# Nanobody design against an MmcQ/YjbR family protein

The target was an MmcQ/YjbR family DNA-binding protein from Chloroflexota.

Target sequence: MARATSKQAEQRRARLVTICEALPEVDTTGSQHLNFRVRGKVIAYYLDDHHCDGMIVVSVKTTPALQAMLVEDDPACFSLTPYMAHRGWVSVRIDGRSVDWDKVAALVRASYRLVAPKRLATQLPEA

Starting nanobody, numbered sequentially along the chain: DVQLQASGGGSVQAGGSLRLSCVASQNFFITVLLGWYRQVPGSQRERVALIFDYRPTLAGSVEGRFTISRDNAKNSIYLQMNNLKPEDSAVYYCRAIDRQDYWGQGTQVTVSS

A model of the two together, with the target as the first chain:
């Protein structure tokens, strides 16, 4: 499959940062790999070739049911996150020809709802 | 804990319409997935219609005939079922997922030819 160019990868990385930091009290740490956290708990990872697999993914928390549906419905785009699959985490490819950024944003917001303190999670507006 | 109450089922002739309702005991602010499933005796529950982050997705067999919607003010989701077919006969269950997975008790839909 065609991979994003280095320039596209940097643009996509920056777009993910914008999506995540739009959420209440989310901070970003890292360099090649990013961690997005609320109150010390990770809601998403940006992983650039993290497992020597040549892939760039966003990993987010879901539920076992949602994880299974995503992987079943589009296995080219979604995969189980190593070490974290049993906790409902899923990885989304963002290194392909195009990226469905509405779906990425929806998944980040869903992870936020699952991880953040309830009071903060209820502050998210309707999409 | 969230409690879900499904209603609106009944008997209808093929080509008819029904609207199912599911009322939650709490609001949906932290809910990540809402939806409707159906089950025929002897089979597993199958997806009918889901809402993920306010985006609906419908099973292919009901696309164009069914519509799912949510009303946050009423803590409710709905399934509008048009042009019903005998194969749509089933018990319909609503589902809500937040940090836990909740199911309604079901409502019977029976479509006669």
């Amino acid at each position: 499959m065609a991979r994003a160019t280095s320039k596209q990868a940097e643009q996509r990385r920056a777009r993910l940062v914008t999506i995540c930091e739009a959420l209440p009290e989310v901070d970003t740490t890292g360099s090649q790999h990013l961690n997005f956290r609320v109150r010390g708990k990770v809601i998403a990872y940006y992983l650039d070739d993290h497992h020597c697999d040549g892939m760039i993914v966003v990993s987010v928390k879901t539920t076992p049911a949602l994880q299974a549906m995503l992987v079943e419905d589009d296995p080219a785009c979604f995969s189980l996150t190593p070490y974290m699959a049993h906790r409902g985490w899923v990885s989304v490819r963002i290194d392909g020809r195009s990226v469905d950024w509405d779906k990425v944003a929806a998944l980040v917001r869903a992870s936020y709802r699952l991880v953040a303190p309830k009071r903060l999670a209820t502050q998210l507006p309707e999409a | 804990d969230v409690q879900l109450q499904a209603s609106g089922g009944g008997s209808v002739q093929a080509g008819g319409s029904l609207r199912l309702s599911c009322v939650a005991s709490q609001n949906f602010f932290i809910t990540v997935l809402l939806g409707w499933y159906r089950q025929v005796p002897g089979s597993q529950r199958e997806r009918v219609a889901l809402i993920f982050d306010y985006r609906p997705t419908l099973a292919g067999s009901v696309e164009g005939r069914f519509t799912i919607s949510r009303d946050n003010a009423k803590n409710s989701i709905y399934l509008q079922m048009n042009n019903l077919k005998p194969e749509d006969s089933a018990v319909y269950y609503c589902r809500a997922i937040d940090r836990q997975d909740y199911w309604g008790q079901g409502t019977q839909v029976t479509v006669s030819s």

Every structure and binding outcome described here was computed, not measured.

## CDR1 and CDR2 around target R113

The first step, F29S in CDR1, was predicted to strengthen binding. Serine kept both the backbone hydrogen bond to target R113 and the packing on target T122, so the aromatic ring appeared unnecessary. Elsewhere, binder R55 gained contact with target D102. This design became the current lead.

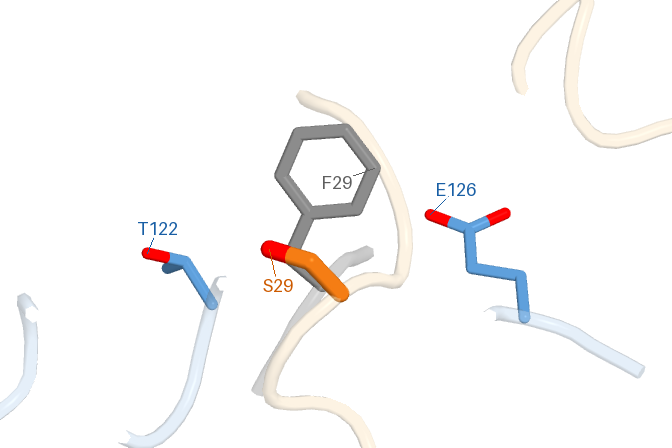
F29S near target T122 and E126, with the old side chain in gray, the new one in orange and target residues in blue. In every panel, a dashed line is a polar contact in that particular model; only those that persist from model to model count as bonds in the text.

Next came I30N+D53E+R99Y, which was predicted to bind more weakly than the current lead. In CDR2, E53 retained the salt bridges to target R109 and R113. However, CDR1 residue 30 left target K118 and A121, and CDR3 residue 99 lost its hydrogen bonds to the backbone of target R113, L114 and A116. The binder shifted, and no single edit could be blamed.

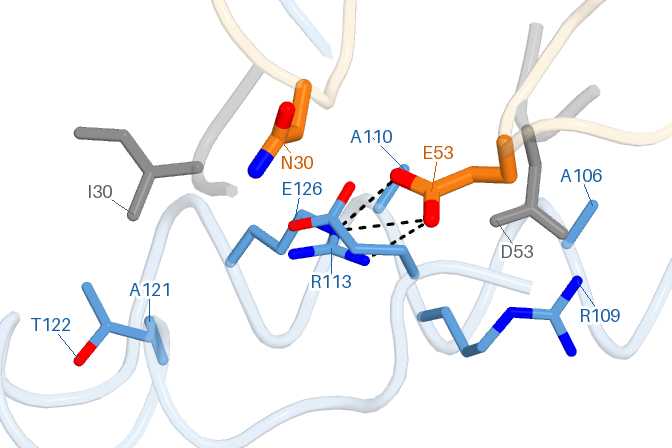
D53E and I30N with target A106, R109, A110, R113, A121, T122 and E126.

V32L+D53E+R55F was predicted to weaken binding greatly. V32 in CDR1 had rested on target A110, R113 and L114, whereas leucine found no stable contact in the shifted pose. E53 bridged only to target R109, and F55 in CDR2 stayed against target D102 and K103 without arginine's salt bridge to target D100. Poor accommodation of the larger leucine was one possible cause.

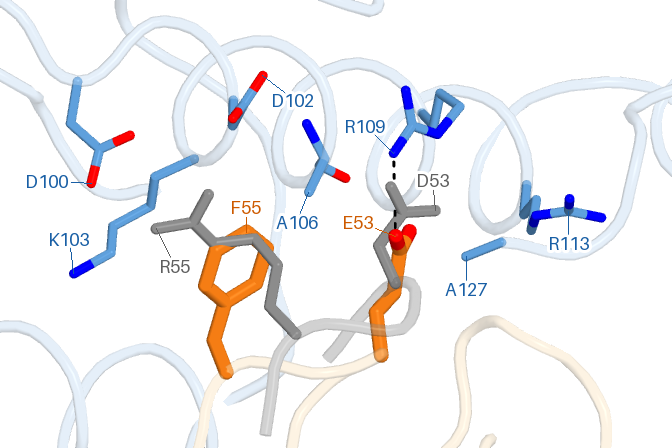
R55F and D53E with target D100, D102, K103, A106, R109, R113 and A127.

## CDR3 and the helix end at target L114

On its own, R99Y was predicted to bind much more weakly. Arginine had packed on target L114 and donated hydrogen bonds to the backbone at the end of that helix, where exposed carbonyls typically welcome a positive group. Tyrosine, unable to reproduce this arrangement, lay against target T63. The binder moved, and its S29 and I30 lost their original contacts, suggesting that R99 anchored the wider interface.

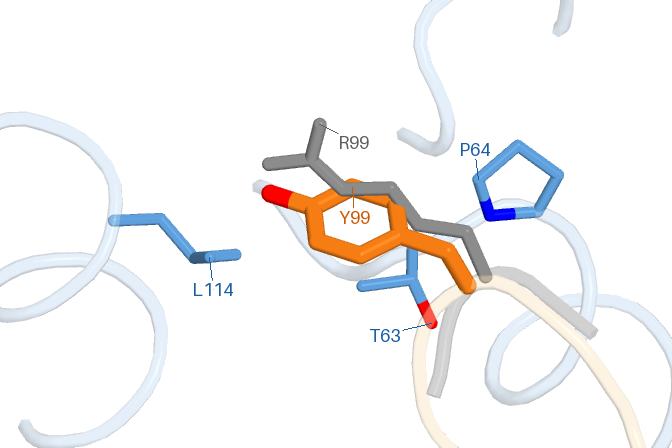
R99Y with target T63, P64 and L114, the old binder laid onto the new pose.

A large predicted weakening also followed L33K+F52K+R99F, for which no reliable pose emerged. L33 in CDR1 had only grazed target M69, but F52 in CDR2 had covered a hydrophobic patch of target L66, A106, L107 and A110. Lysine would bring a charge to that patch, while phenylalanine at 99 could make none of arginine's side-chain hydrogen bonds. Either change might have been damaging.

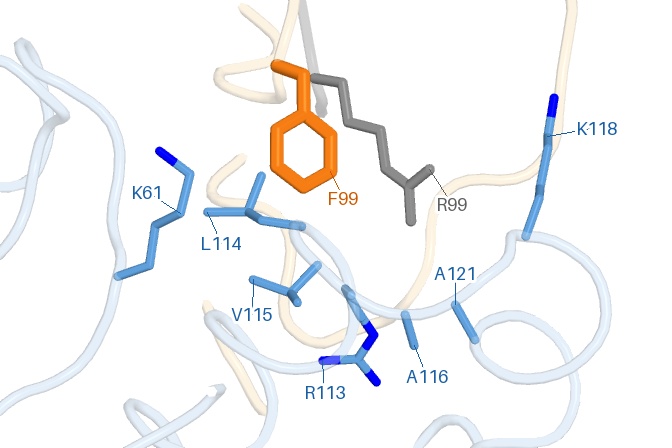
R99F laid onto the earlier design's pose, with target K61, R113 to A116, K118 and A121.

## The rim and the hydrophobic center

T57E in CDR2 left predicted binding essentially unchanged. Threonine had no steady partner, and glutamate placed a negative charge near target D73, while binder I30 lost contact with target A121. The like charges were apparently tolerated at this edge, but the edit was not kept.

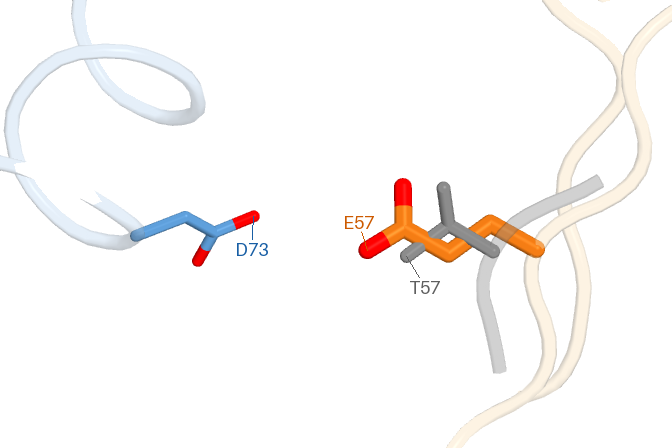
T57E beside target D73.

The CDR1 edit T31I was predicted to weaken binding. Both threonine and isoleucine merely brushed target R113, so their own contacts did not explain the result. The effect may have been indirect, since neighboring binder residues lost packing: I30 on target A121, and V32 on target A110 and R113.

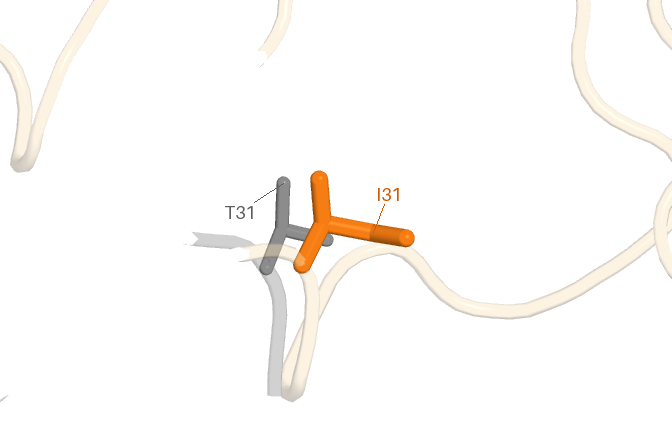
T31I, with no target residue close enough to be drawn.

With V32L+F52D+I97V, the nanobody was predicted to bind far more weakly. This time L32 kept valine's partners, and V97 in CDR3 still touched target T63. D52, however, abandoned the hydrophobic patch and only skimmed target K103. Replacing a broad nonpolar ring with a small charged group was the likeliest problem, although this step did not isolate it.

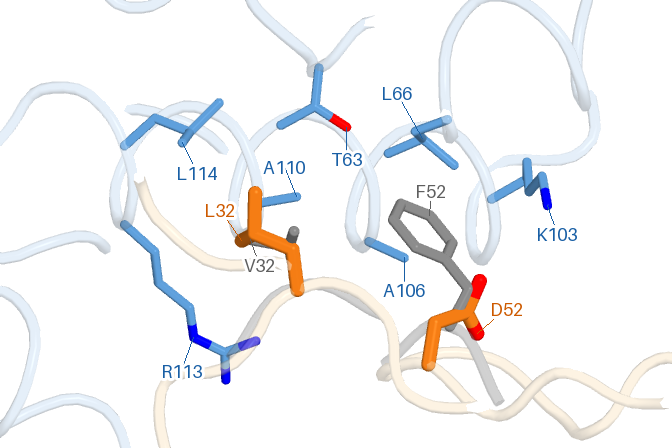
V32L and F52D with target T63, L66, K103, A106, A110, R113 and L114.

## CDR1 and CDR3 from target T63 to the C-terminus

R99W was predicted to weaken binding, though less severely than tyrosine alone had. Tryptophan settled on target T63 and P64, giving up the backbone hydrogen bonds. Again the binder shifted, with its I30 leaving target K118 and A121. Aromatic surface seemed a poor substitute for arginine's charge and hydrogen-bond donors.

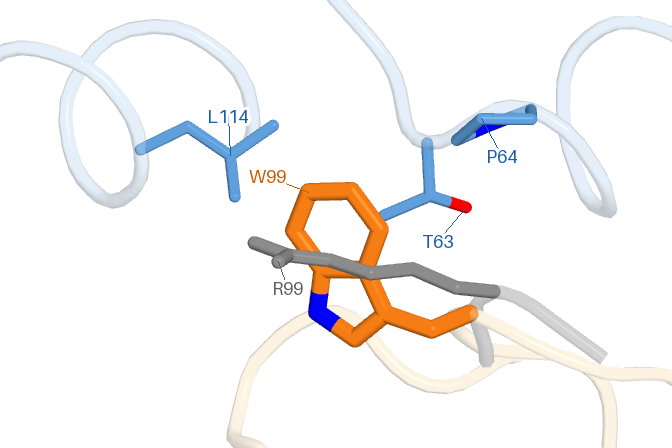
R99W with target T63, P64 and L114, the old binder laid onto the new pose.

I30Q+Y54F+R95G was predicted to bind about as well as the current lead, which stayed in place. In CDR2, Y54 had packed on target E126 and A127 and hydrogen-bonded to the A127 backbone, but phenylalanine held neither. In CDR3, glycine gave up only a glancing contact with target A65. The pose changed, and both Q30, through its backbone, and binder S29 formed hydrogen bonds to target E126, perhaps offsetting the lost packing.

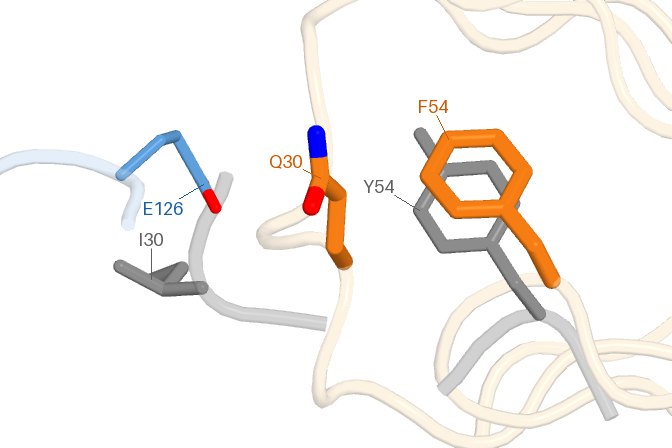
I30Q and Y54F with target E126, the old binder laid onto the new pose.

The combination T31M+V32L+R99Y was predicted to bind more weakly. M31 found no lasting partner, L32 moved onto target L66 while keeping L114, and Y99 packed on target T63 and L114 without the backbone hydrogen bonds. The loss was smaller than with R99Y alone, so the other edits may have partly compensated in the shifted pose.

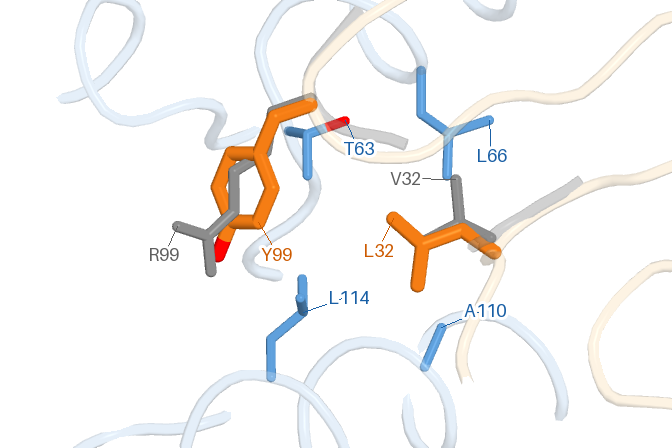
R99Y and V32L with target T63, L66, A110 and L114, the old binder laid onto the new pose.

D98V in CDR3 was predicted to weaken binding sharply, and the complex could not be modelled with confidence. Aspartate had only faint contact with target T63 and L114, too little to explain the outcome. It may have supported the loop shape that presented binder R99.

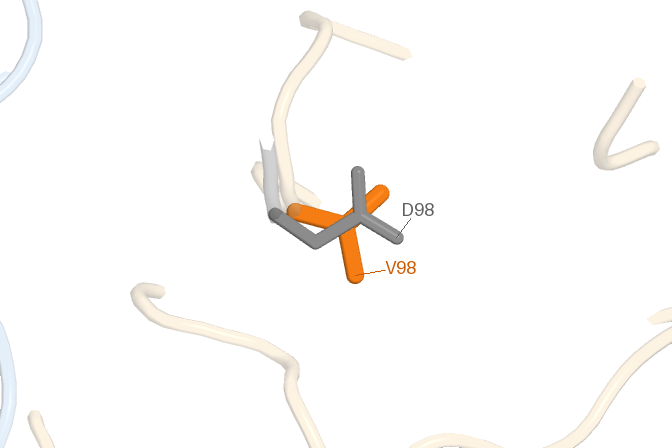
D98V, with no target residue near enough to be drawn.

L50N+R55K+R99P was also predicted to bind much more weakly, with no dependable pose. In CDR2, asparagine replaced a leucine that had packed on target M69, while lysine preserved the charge at 55. Proline removed arginine's donors and would constrain the CDR3 backbone. Losing R99 fitted the earlier pattern, but the individual effects could not be separated.

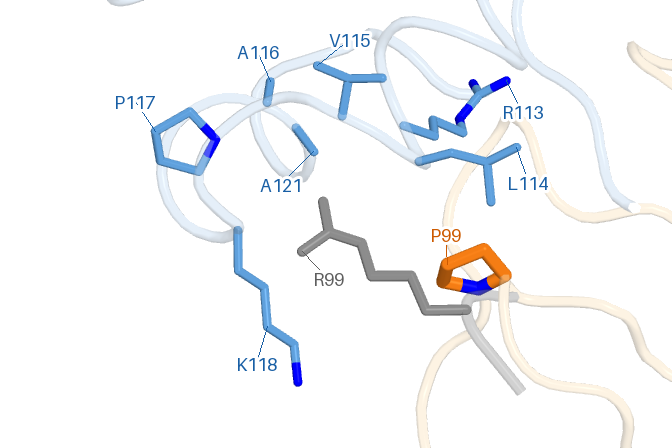
R99P laid onto the earlier design's pose, with target R113 to K118 and A121.

For V32M alone, the prediction was much weaker binding and no convincing placement on the target. Methionine is also hydrophobic, but it is longer and more flexible than valine. The site formed by target A110, R113 and L114 therefore seemed to favor a compact, branched side chain.

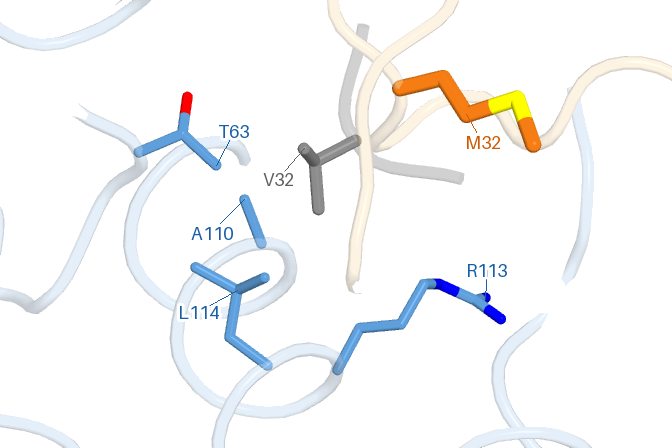
V32M with target T63, A110, R113 and L114.

Even the small edit I30V was predicted to weaken binding. Isoleucine had reached target K118 and A121, while the shorter valine barely met target E126. The pose shifted, and binder V32 lost target A110 and R113. Isoleucine's reach probably helped seat CDR1, although the design carrying Q30 had shown that another arrangement could compensate.

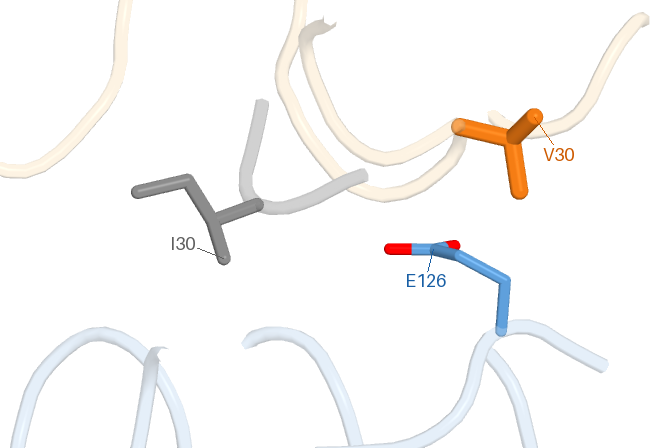
I30V with target E126, the old binder laid onto the new pose.

## CDR2 and the helix from target D102 to R113

D53E+Y54D+R55F was predicted to bind more tightly and became the current lead. E53 kept the salt bridges to target R109 and R113 and added packing on target A127, while D54 had no steady partner. F55 lay on target D102 and K103, giving up the salt bridge to target D100 but removing a positive charge beside K103. Binder N27 gained contact with target E126, and binder L33 with target A65 and L66.

Relief of charge repulsion may have helped, but the credit belonged to the edits together. D53E+R55F had fared badly alongside V32L, suggesting that leucine had been the liability, that Y54D was needed, or both.

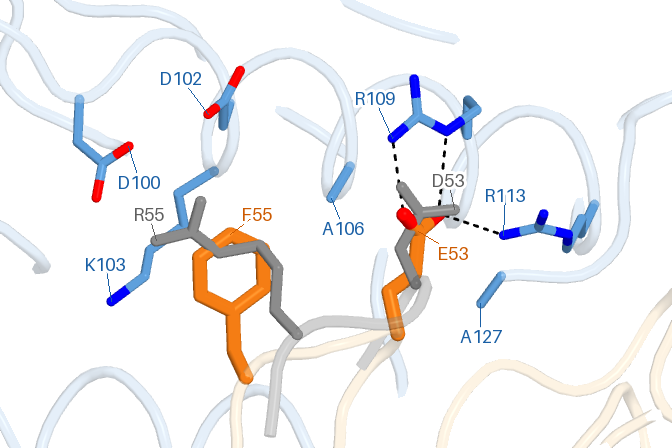
D53E and R55F with target D100, D102, K103, A106, R109, R113 and A127.

Made on this new lead, V32L+F52L+T57S was predicted to weaken binding substantially. L52 retained all of phenylalanine's partners, and S57 kept the packing on target M69 and hydrogen bond to target D73 that T57 made in the lead. L32 held only target R113, and binder S29 lost its backbone hydrogen bond. Position 32 was again suspect, though a smaller residue at 52 could also have contributed.

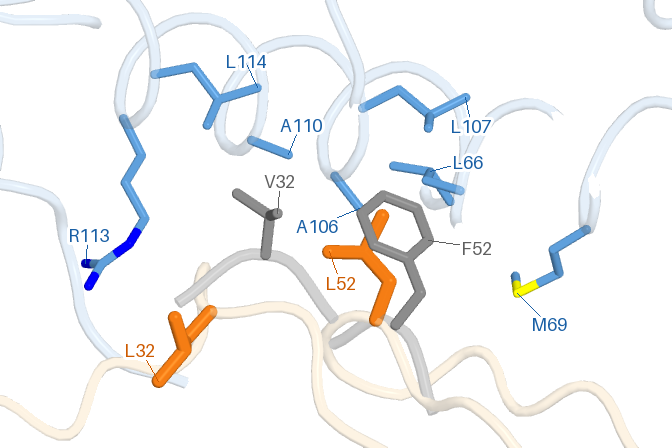
F52L and V32L with target L66, M69, A106, L107, A110, R113 and L114.

S29T+T31L+F52L was predicted to bind far more weakly than the current lead. T29 scarcely touched target R113, losing the hydrogen bond and the packing on target T122, and L31 made no stable contact. L52 covered target A106 and L107 but no longer L66 or A110. Disturbance of CDR1 and poorer coverage of the hydrophobic patch were both plausible causes.

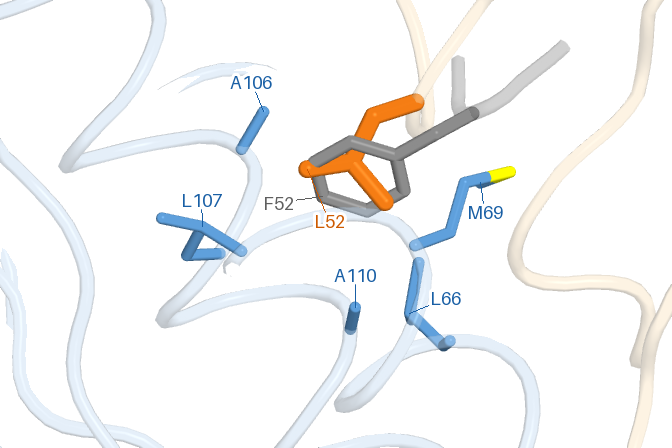
F52L with target L66, M69, A106, L107 and A110.

## The whole interface

The best design carried F29S+D53E+Y54D+R55F. It had a confidently modelled interface and was predicted to bind much more tightly than the starting nanobody.

Final sequence: DVQLQASGGGSVQAGGSLRLSCVASQNFSITVLLGWYRQVPGSQRERVALIFEDFPTLAGSVEGRFTISRDNAKNSIYLQMNNLKPEDSAVYYCRAIDRQDYWGQGTQVTVSS

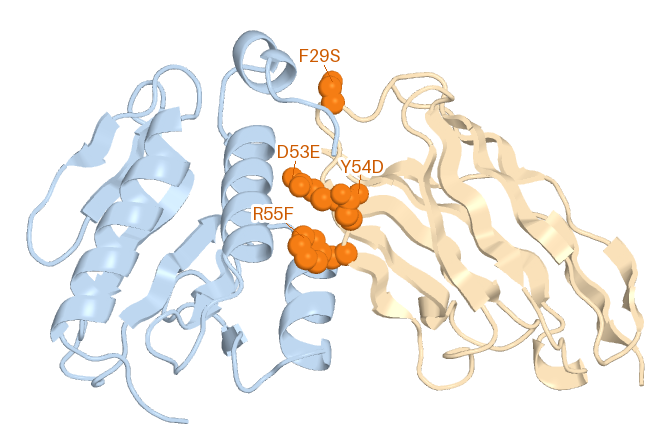
The final complex, with the target in pale blue, the binder in pale orange and side chains that differ from the start as orange spheres.

The predictions favored a binder with arginine at 99, hydrogen-bonding to the backbone of target R113, L114 and A116, and compact valine at 32 against target A110, R113 and L114. They also favored phenylalanine at 52 over target L66, A106, L107 and A110, although that position was never edited alone. An acidic residue at 53 paired with target R109 and R113, and the best CDR2 combined E53 with D54 and an uncharged F55 beside target K103.

Around this center, the preferred binder had a small serine at 29 and isoleucine at 30 reaching target K118 and A121. Its L33 and L50 covered target A65, L66 and M69, its I97 touched target T63, and its framework R47 formed a salt bridge with target D73.

The predictions argued against aromatics or proline at 99, longer side chains at 32, charges at 52 and valine at 30. They also discouraged hydrophobic replacements for binder T31 and D98, which mattered despite hardly touching the target.